The target was a DUF2384 domain-containing protein from Betaproteobacteria, or possibly one domain of it: MTIIVKSTQKHLEGFTQWKTRLVKANPGARIKIVREGAHPAVLVTASEHFGIPRNLFARLLGISPATSERKIKAGILLGQTETERLERIALIENEAERVFGTPNMARDWLTKNNTALGATPLSMMDTETGAGEVRKVLSSIAYGGAV

The starting design was a 66-residue minibinder: MSPEERAFMRELMRRGREALRRLGPFSPEEERYYVSYLYRVGRLGYDDLDDAIRALREYVRAYRRR

Predicted structure:
């Protein structure tokens, strides 16, 4: 049994590649990607990317840590709900990249407490309402504060 | 704006202009663009002065590569 064999399979899509695919996709293709469900490697690499322990990141996506670990071990695709939350996070991070100019600054912003929001932006994205507030802040930074 | 937030913004703008001088020179138009960005980042983006200044520096570098 070799984990090295699995880690050398360069065809496993990570969060960054998955995000890029979503961003470049037209709406129909994006819907199809989400309906298929993300491979658990996307969850694992997203957790690493944001520096969030996997159990906490799974809860952010709306899946129990136990279920998440079973899917990771077995290579079972994430459900549509979990994948939709991953999509939301990916698209908002892409928006933040445009606002802050670099991927590193966008990730940094998403994971640090923000007084205007009263939380870390990432932690608010488990709901549509929270994600909406994050997007409003990004828009205000990009274009000046609308009331 | 609270007195604490006003103090933060005042110091941010002072340090931000110093950072821009070191990164420059810039045209007056470029400087206004970056100062406007710094202001919005300070108001909405970051709670920490060092983080906001780092954001400005990274933004300037990214913009210049376009």
């Amino acid at each position: 049994m070799t984990i090295i064999v699995k880690s050398t399979q360069k065809h496993l899509e990570g969060f960054t590649q998955w995000k890029t695919r979503l961003v470049k996709a037209n709406p129909g293709a994006r819907i199809k990607i989400v309906r298929e469900g993300a491979h658990p490697a996307v969850l694992v690499t997203a957790s690493e990317h944001f520096g969030i322990p996997r159990n906490l990141f799974a809860r952010l996506l709306g899946i129990s840590p136990a279920t998440s670990e079973r899917k990771i071990k077995a290579g079972i695709l994430l459900g549509q709900t979990e994948t939709e939350r991953l999509e939301r996070i990916a698209l908002i991070e892409n928006e933040a990249e445009r606002v802050f100019g670099t991927p590193n600054m966008a990730r940094d912003w998403l994971t640090k407490n923000n007084t205007a929001l009263g939380a870390t932006p990432l932690s608010m994205m488990d709901t549509e309402t929270g994600a909406g507030e994050v997007r409003k802040v990004l828009s205000s930074i990009a274009y000046g504060g609308a009331v | 704006m609270s007195p604490e937030e006003r103090a933060f913004m005042r110091e941010l703008m002072r340090r931000g202009r110093e950072a821009l001088r070191r990164l420059g020179p810039f045209s007056p138009e470029e400087e206004r663009y970056y100062v406007s960005y710094l202001y919005r980042v300070g108001r909405l983006g970051y709670d920490d002065l060092d983080d906001a200044i780092r954001a400005l520096r990274e933004y300037v570098r990214a913009y210049r590569r376009r």

The site combined a hydrophobic surface on the target's helices (V99, F100, M105, W109, I141) with charged D108 and a polar loop from K112 to T115. The binder met it with helix 2 (Y37, R40, L44, G45), a short loop (Y46, D47) and helix 3 (D51, R54, E58, Y59, A62). Throughout, residues numbered 99 or higher are the target's, and the rest are the binder's. All structures and outcomes came from computer modelling and scoring of the interface, and none was measured experimentally.

The first variant combined L44→Y with Y63→H, and predicted affinity increased over the start. Like the leucine, Y44 lay against target S140 and I141 and hydrogen-bonded to N114 through its backbone. Position 63 had no consistent target contact with either residue. Nearby, binder Y46 left M105 and formed a hydrogen bond to D108. The larger ring at 44 may have covered its patch better, but neither change was tried alone. Both were carried forward in the current lead.

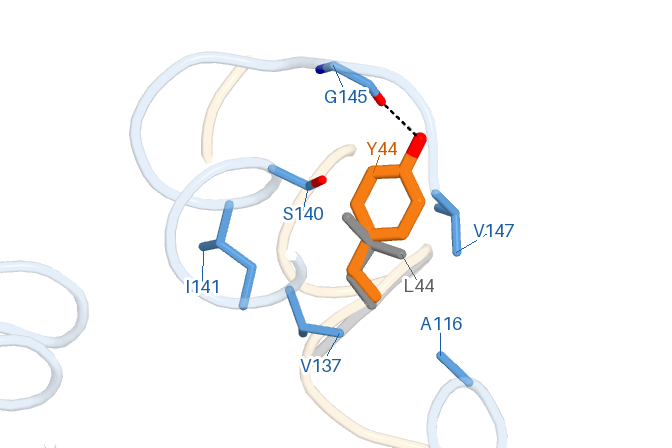
L44→Y near target S140 and I141, with the old side chain in gray, the new one in orange and target residues in blue. In every panel, a dashed line is a polar contact in that particular model; the text counts only contacts that most of the models share.

D51→Y, in helix 3, gave a much poorer predicted binder. The aspartate had formed a salt bridge with target K112, whereas the tyrosine hydrogen-bonded to that lysine and rested against it and D108. Binder R54 lost its salt bridge to D108, and Y46 shifted back to M105. The bulky ring probably disturbed this cluster of charged residues.

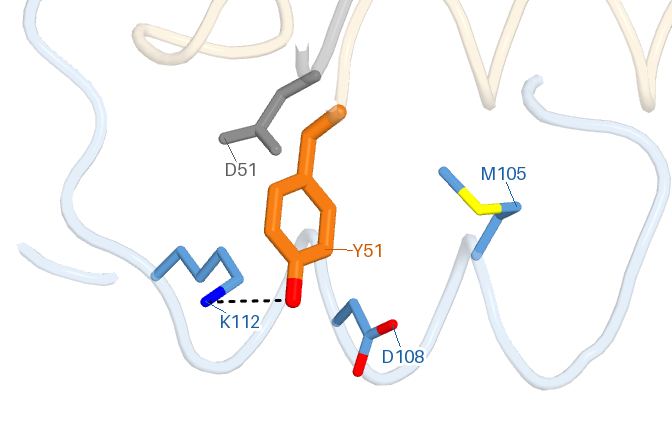
D51→Y beside target M105, D108 and K112.

Pairing G45→A with L49→I decreased predicted affinity sharply. G45, at the end of helix 2, had made backbone hydrogen bonds to target W109 and N114. Alanine kept them and added contact with F100, W109 and I141, but binder Y44 lost its backbone bond to N114 and Y46 its bond to D108. Position 49 stayed out of the interface. Even a methyl group may have crowded this close approach, although an effect of I49 on the fold could not be excluded.

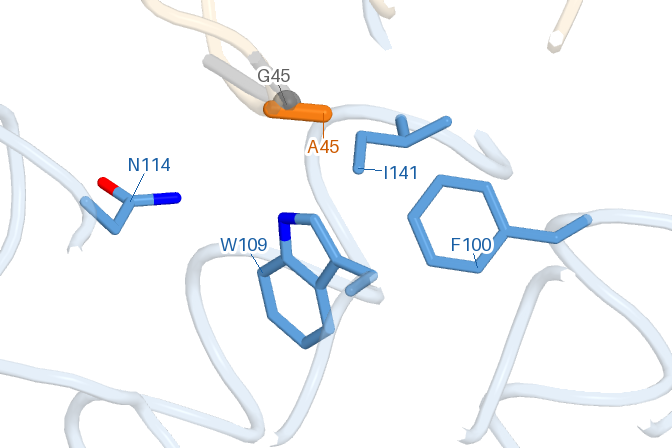
G45→A among target F100, W109, N114 and I141.

The loop change D47→S was far inferior by the score. Aspartate had lain against target N114 and T115, hydrogen-bonding to both the backbone and the side chain of T115. Serine retained only the side-chain bond, and the bond from binder Y46 to D108 also disappeared. A short hydroxyl apparently could not replace a carboxylate, which can accept several hydrogen bonds at once.

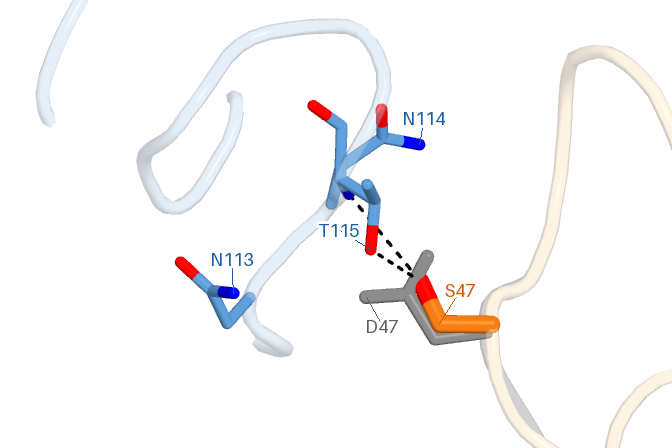
D47→S next to target N113, N114 and T115.

R40→M, in helix 2, was predicted to be very harmful. Arginine had donated a hydrogen bond to the backbone of target I141 and leaned on I141 and G144. With methionine, which cannot donate that bond, the binder docked differently, placing M40 against W109, N114, L117, P121 and V137. This suggested that the arginine helped set the binder's orientation.

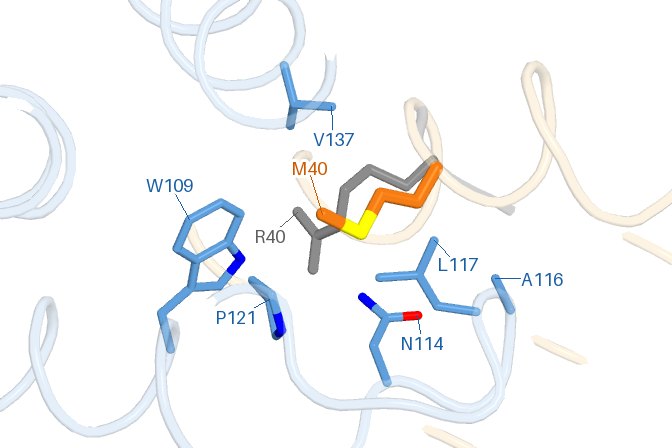
R40→M with the old binder laid onto the new pose, near target W109, N114, L117, P121 and V137.

With D51→Q, predicted affinity fell steeply. The longer, neutral glutamine still touched target K112 but could not form a salt bridge. As with tyrosine at this position, binder R54 and Y46 both lost their bonds to D108, so the cost may have involved the neighbours as well as residue 51.

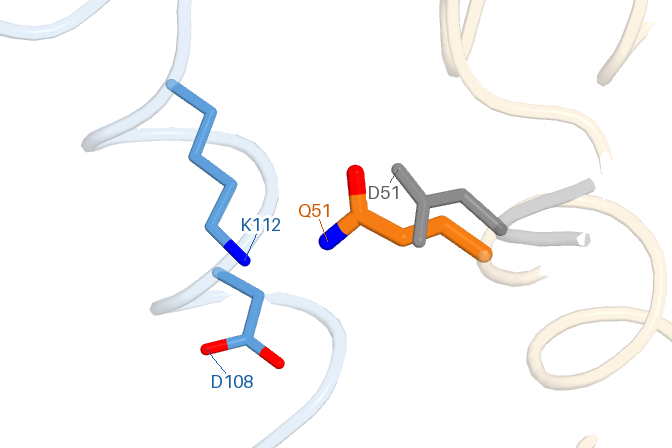
D51→Q beside target D108 and K112.

A variant carrying R40→M and A62→T was far inferior to the current lead by the score. The binder again sat differently, with M40 on target P121 and V137 instead of I141 and G144. A62 had touched G101, while T62 found no lasting partner. Since R40→M alone had caused a large drop, this revealed little about threonine.

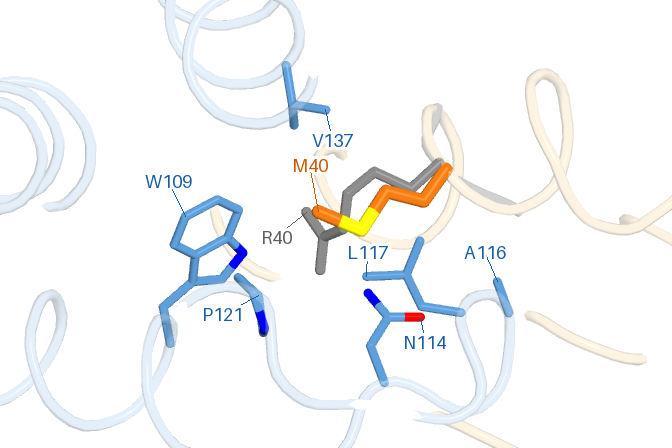
R40→M with the old binder superimposed on the new pose, near target W109, P121 and V137.

V35→L, in helix 2, was predicted to be helpful and joined the current lead. Neither valine nor leucine made consistent contact with the target, and the only new interaction was binder Y46 settling against M105. Leucine favors helices more than valine does and may have steadied the fold, but the contacts did not establish a cause.

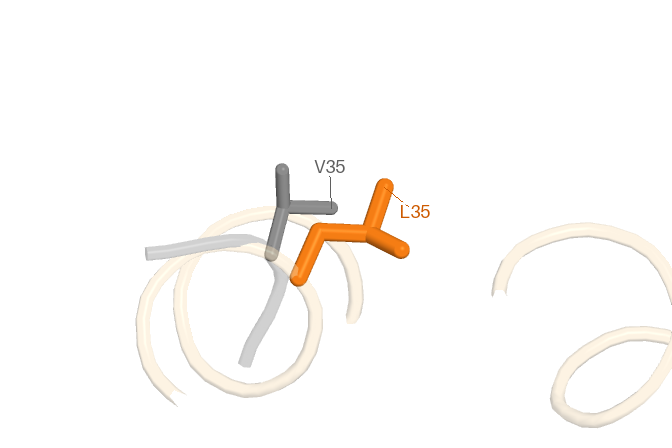
V35→L, with no target residue close enough to be drawn.

Reversing a charge with D51→K produced a much poorer predicted binder. Attraction to target K112 gave way to two positive charges close together, although K51 did form a salt bridge with D108. Among other shifts, binder D47 lost its bond to the T115 backbone and Y44 its contact with S140, while R40 gained a bond to the S140 backbone. Repulsion and added length plausibly outweighed the new bonds.

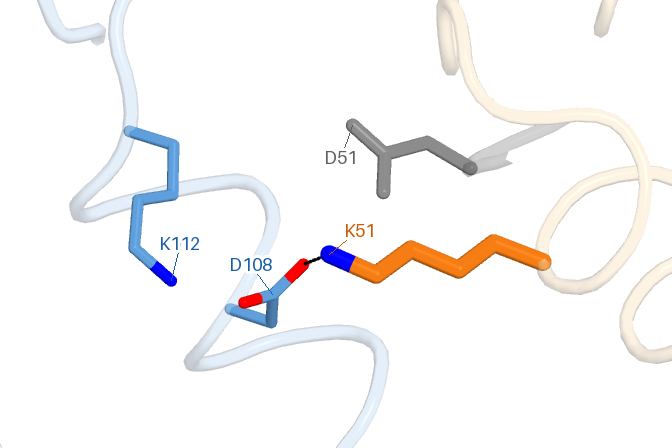
D51→K beside target D108 and K112.

G45→L was far inferior by the score. Glycine had brought the binder's backbone within hydrogen-bonding reach of target W109 and N114, but the leucine variant could not be placed reliably on the target, leaving no new contacts to interpret. Together with the alanine variant, this pointed to a lack of room for a side chain.

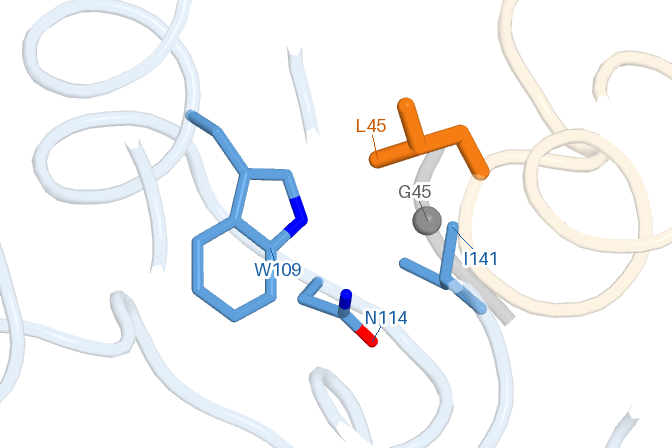
G45→L laid onto the earlier design's pose, near target W109, N114 and I141.

Y46→F, in the binder's loop, increased predicted affinity and was kept. Removing the hydroxyl ended the hydrogen bond to target D108, yet the ring stayed on F100, M105 and W109 and now rested against D108 too. Binder D51 also gained close contact with K112. This largely nonpolar patch seemed to suit a plain aromatic ring, which made the lost D108 hydrogen bond an unlikely explanation for earlier declines.

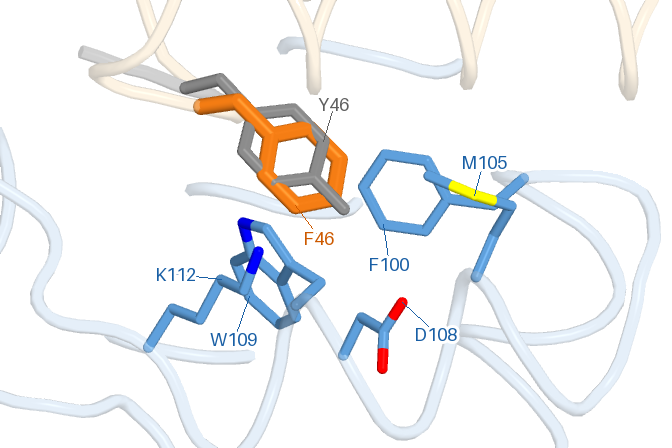
Y46→F among target F100, M105, D108, W109 and K112.

D51→E gave a poorer predicted binder than the current lead. Glutamate preserved the negative charge and still touched target K112, but the salt bridge was gone. Its extra methylene probably carried the carboxylate out of position, so matching the charge was not enough.

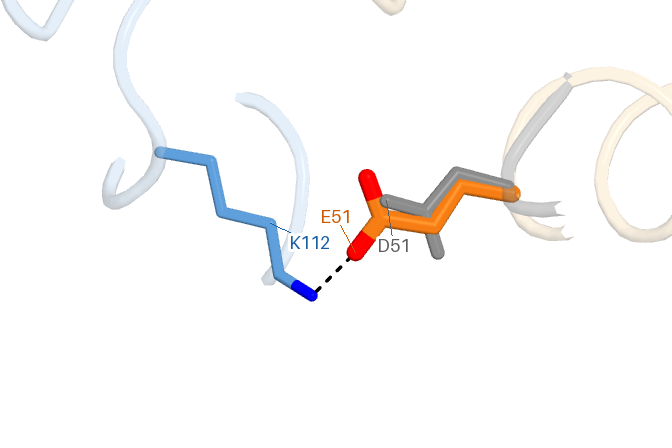
D51→E beside target K112.

Together, R40→M and F46→D were predicted to be strongly harmful. The binder adopted a different pose, with M40 leaving target I141 and G144 for the residues it had met when changed alone. D46 kept none of the ring's contacts with F100, M105, D108 and W109. A carboxylate would be expected to suit that hydrophobic patch and its acidic neighbour poorly, but its cost could not be separated from that of M40.

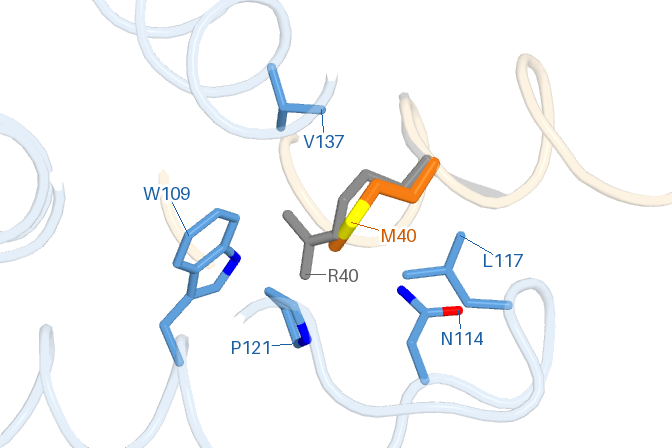
R40→M with the old binder overlaid on the new pose, near target W109, N114, L117, P121 and V137.

D51→S was predicted to be harmless but brought no clear gain, so the current lead kept aspartate. Serine replaced the salt bridge to target K112 with a hydrogen bond, and binder F46 gained contact with that lysine. The charge therefore appeared dispensable. A short polar side chain best fitted the whole series, since tyrosine, glutamine, lysine and glutamate are all longer and had all fared worse.

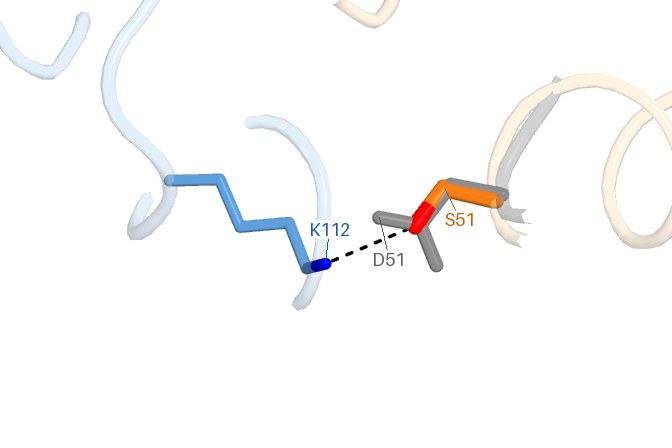
D51→S beside target K112.

Combining D47→W with Y59→F greatly decreased predicted affinity. Tryptophan spread over target N114, T115 and A116 but made none of aspartate's hydrogen bonds to T115, and binder G45 lost its backbone bond to N114. Position 59 only grazed V99 and F100 with either ring. The change at 47 was the likelier cause, in line with D47→S, though it was not isolated.

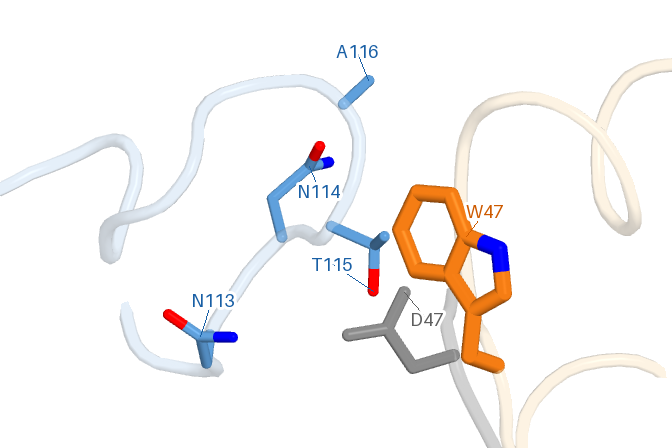
D47→W next to target N113, N114, T115 and A116.

Y37→F, in helix 2, left predicted affinity about the same and was not adopted. The tyrosine had hydrogen-bonded to the backbone of target V99, whereas phenylalanine only brushed V99, F100 and I141. That bond seemed to add little, perhaps because water could satisfy the backbone equally well.

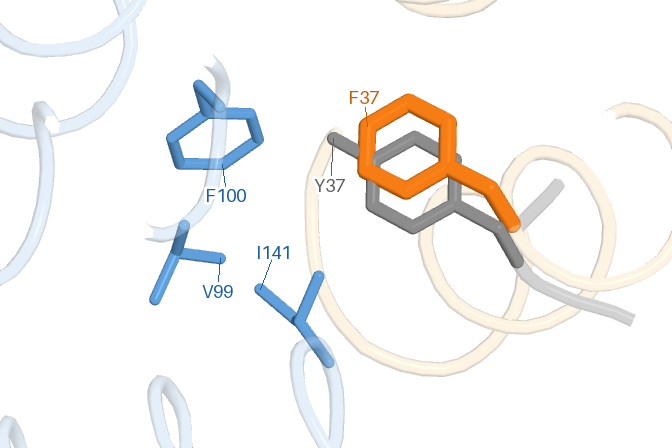
Y37→F near target V99, F100 and I141.

The best design overall carried V35→L, L44→Y, Y46→F and Y63→H. It was far superior to the start by the score, and its interface was modelled with confidence.

Its sequence was: MSPEERAFMRELMRRGREALRRLGPFSPEEERYYLSYLYRVGRYGFDDLDDAIRALREYVRAHRRR

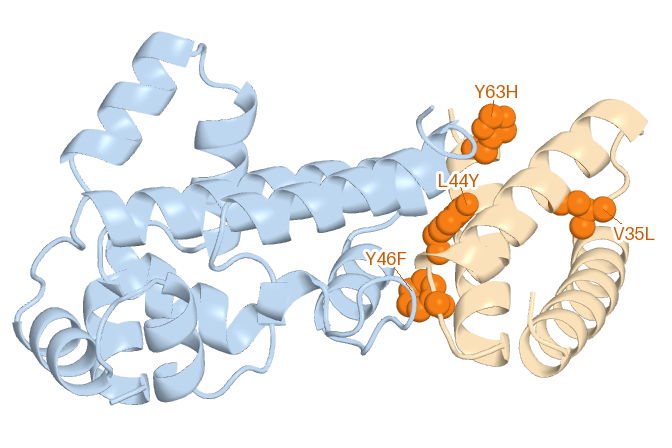
The final complex, with the target in pale blue, the binder in pale orange and side chains that differ from the start as orange spheres.

For this target, the predictions favored an interface centred on the end of binder helix 2 and the following loop. They favored arginine at 40 to bond with the backbone of target I141, glycine at 45 to fit closely against W109 and N114, phenylalanine at 46 to cover F100, M105 and W109, and aspartate at 47 to hold T115. Position 51 did best with a short polar partner for K112, either aspartate or serine. Leucine at 35 helped from outside the interface, tyrosine at 44 was supported only together with histidine at 63, and position 37 accepted tyrosine or phenylalanine. The changes to avoid, by these predictions, were methionine at 40, a side chain at 45, loss of the carboxylate at 47, a longer residue at 51 and, less certainly, an acid at 46.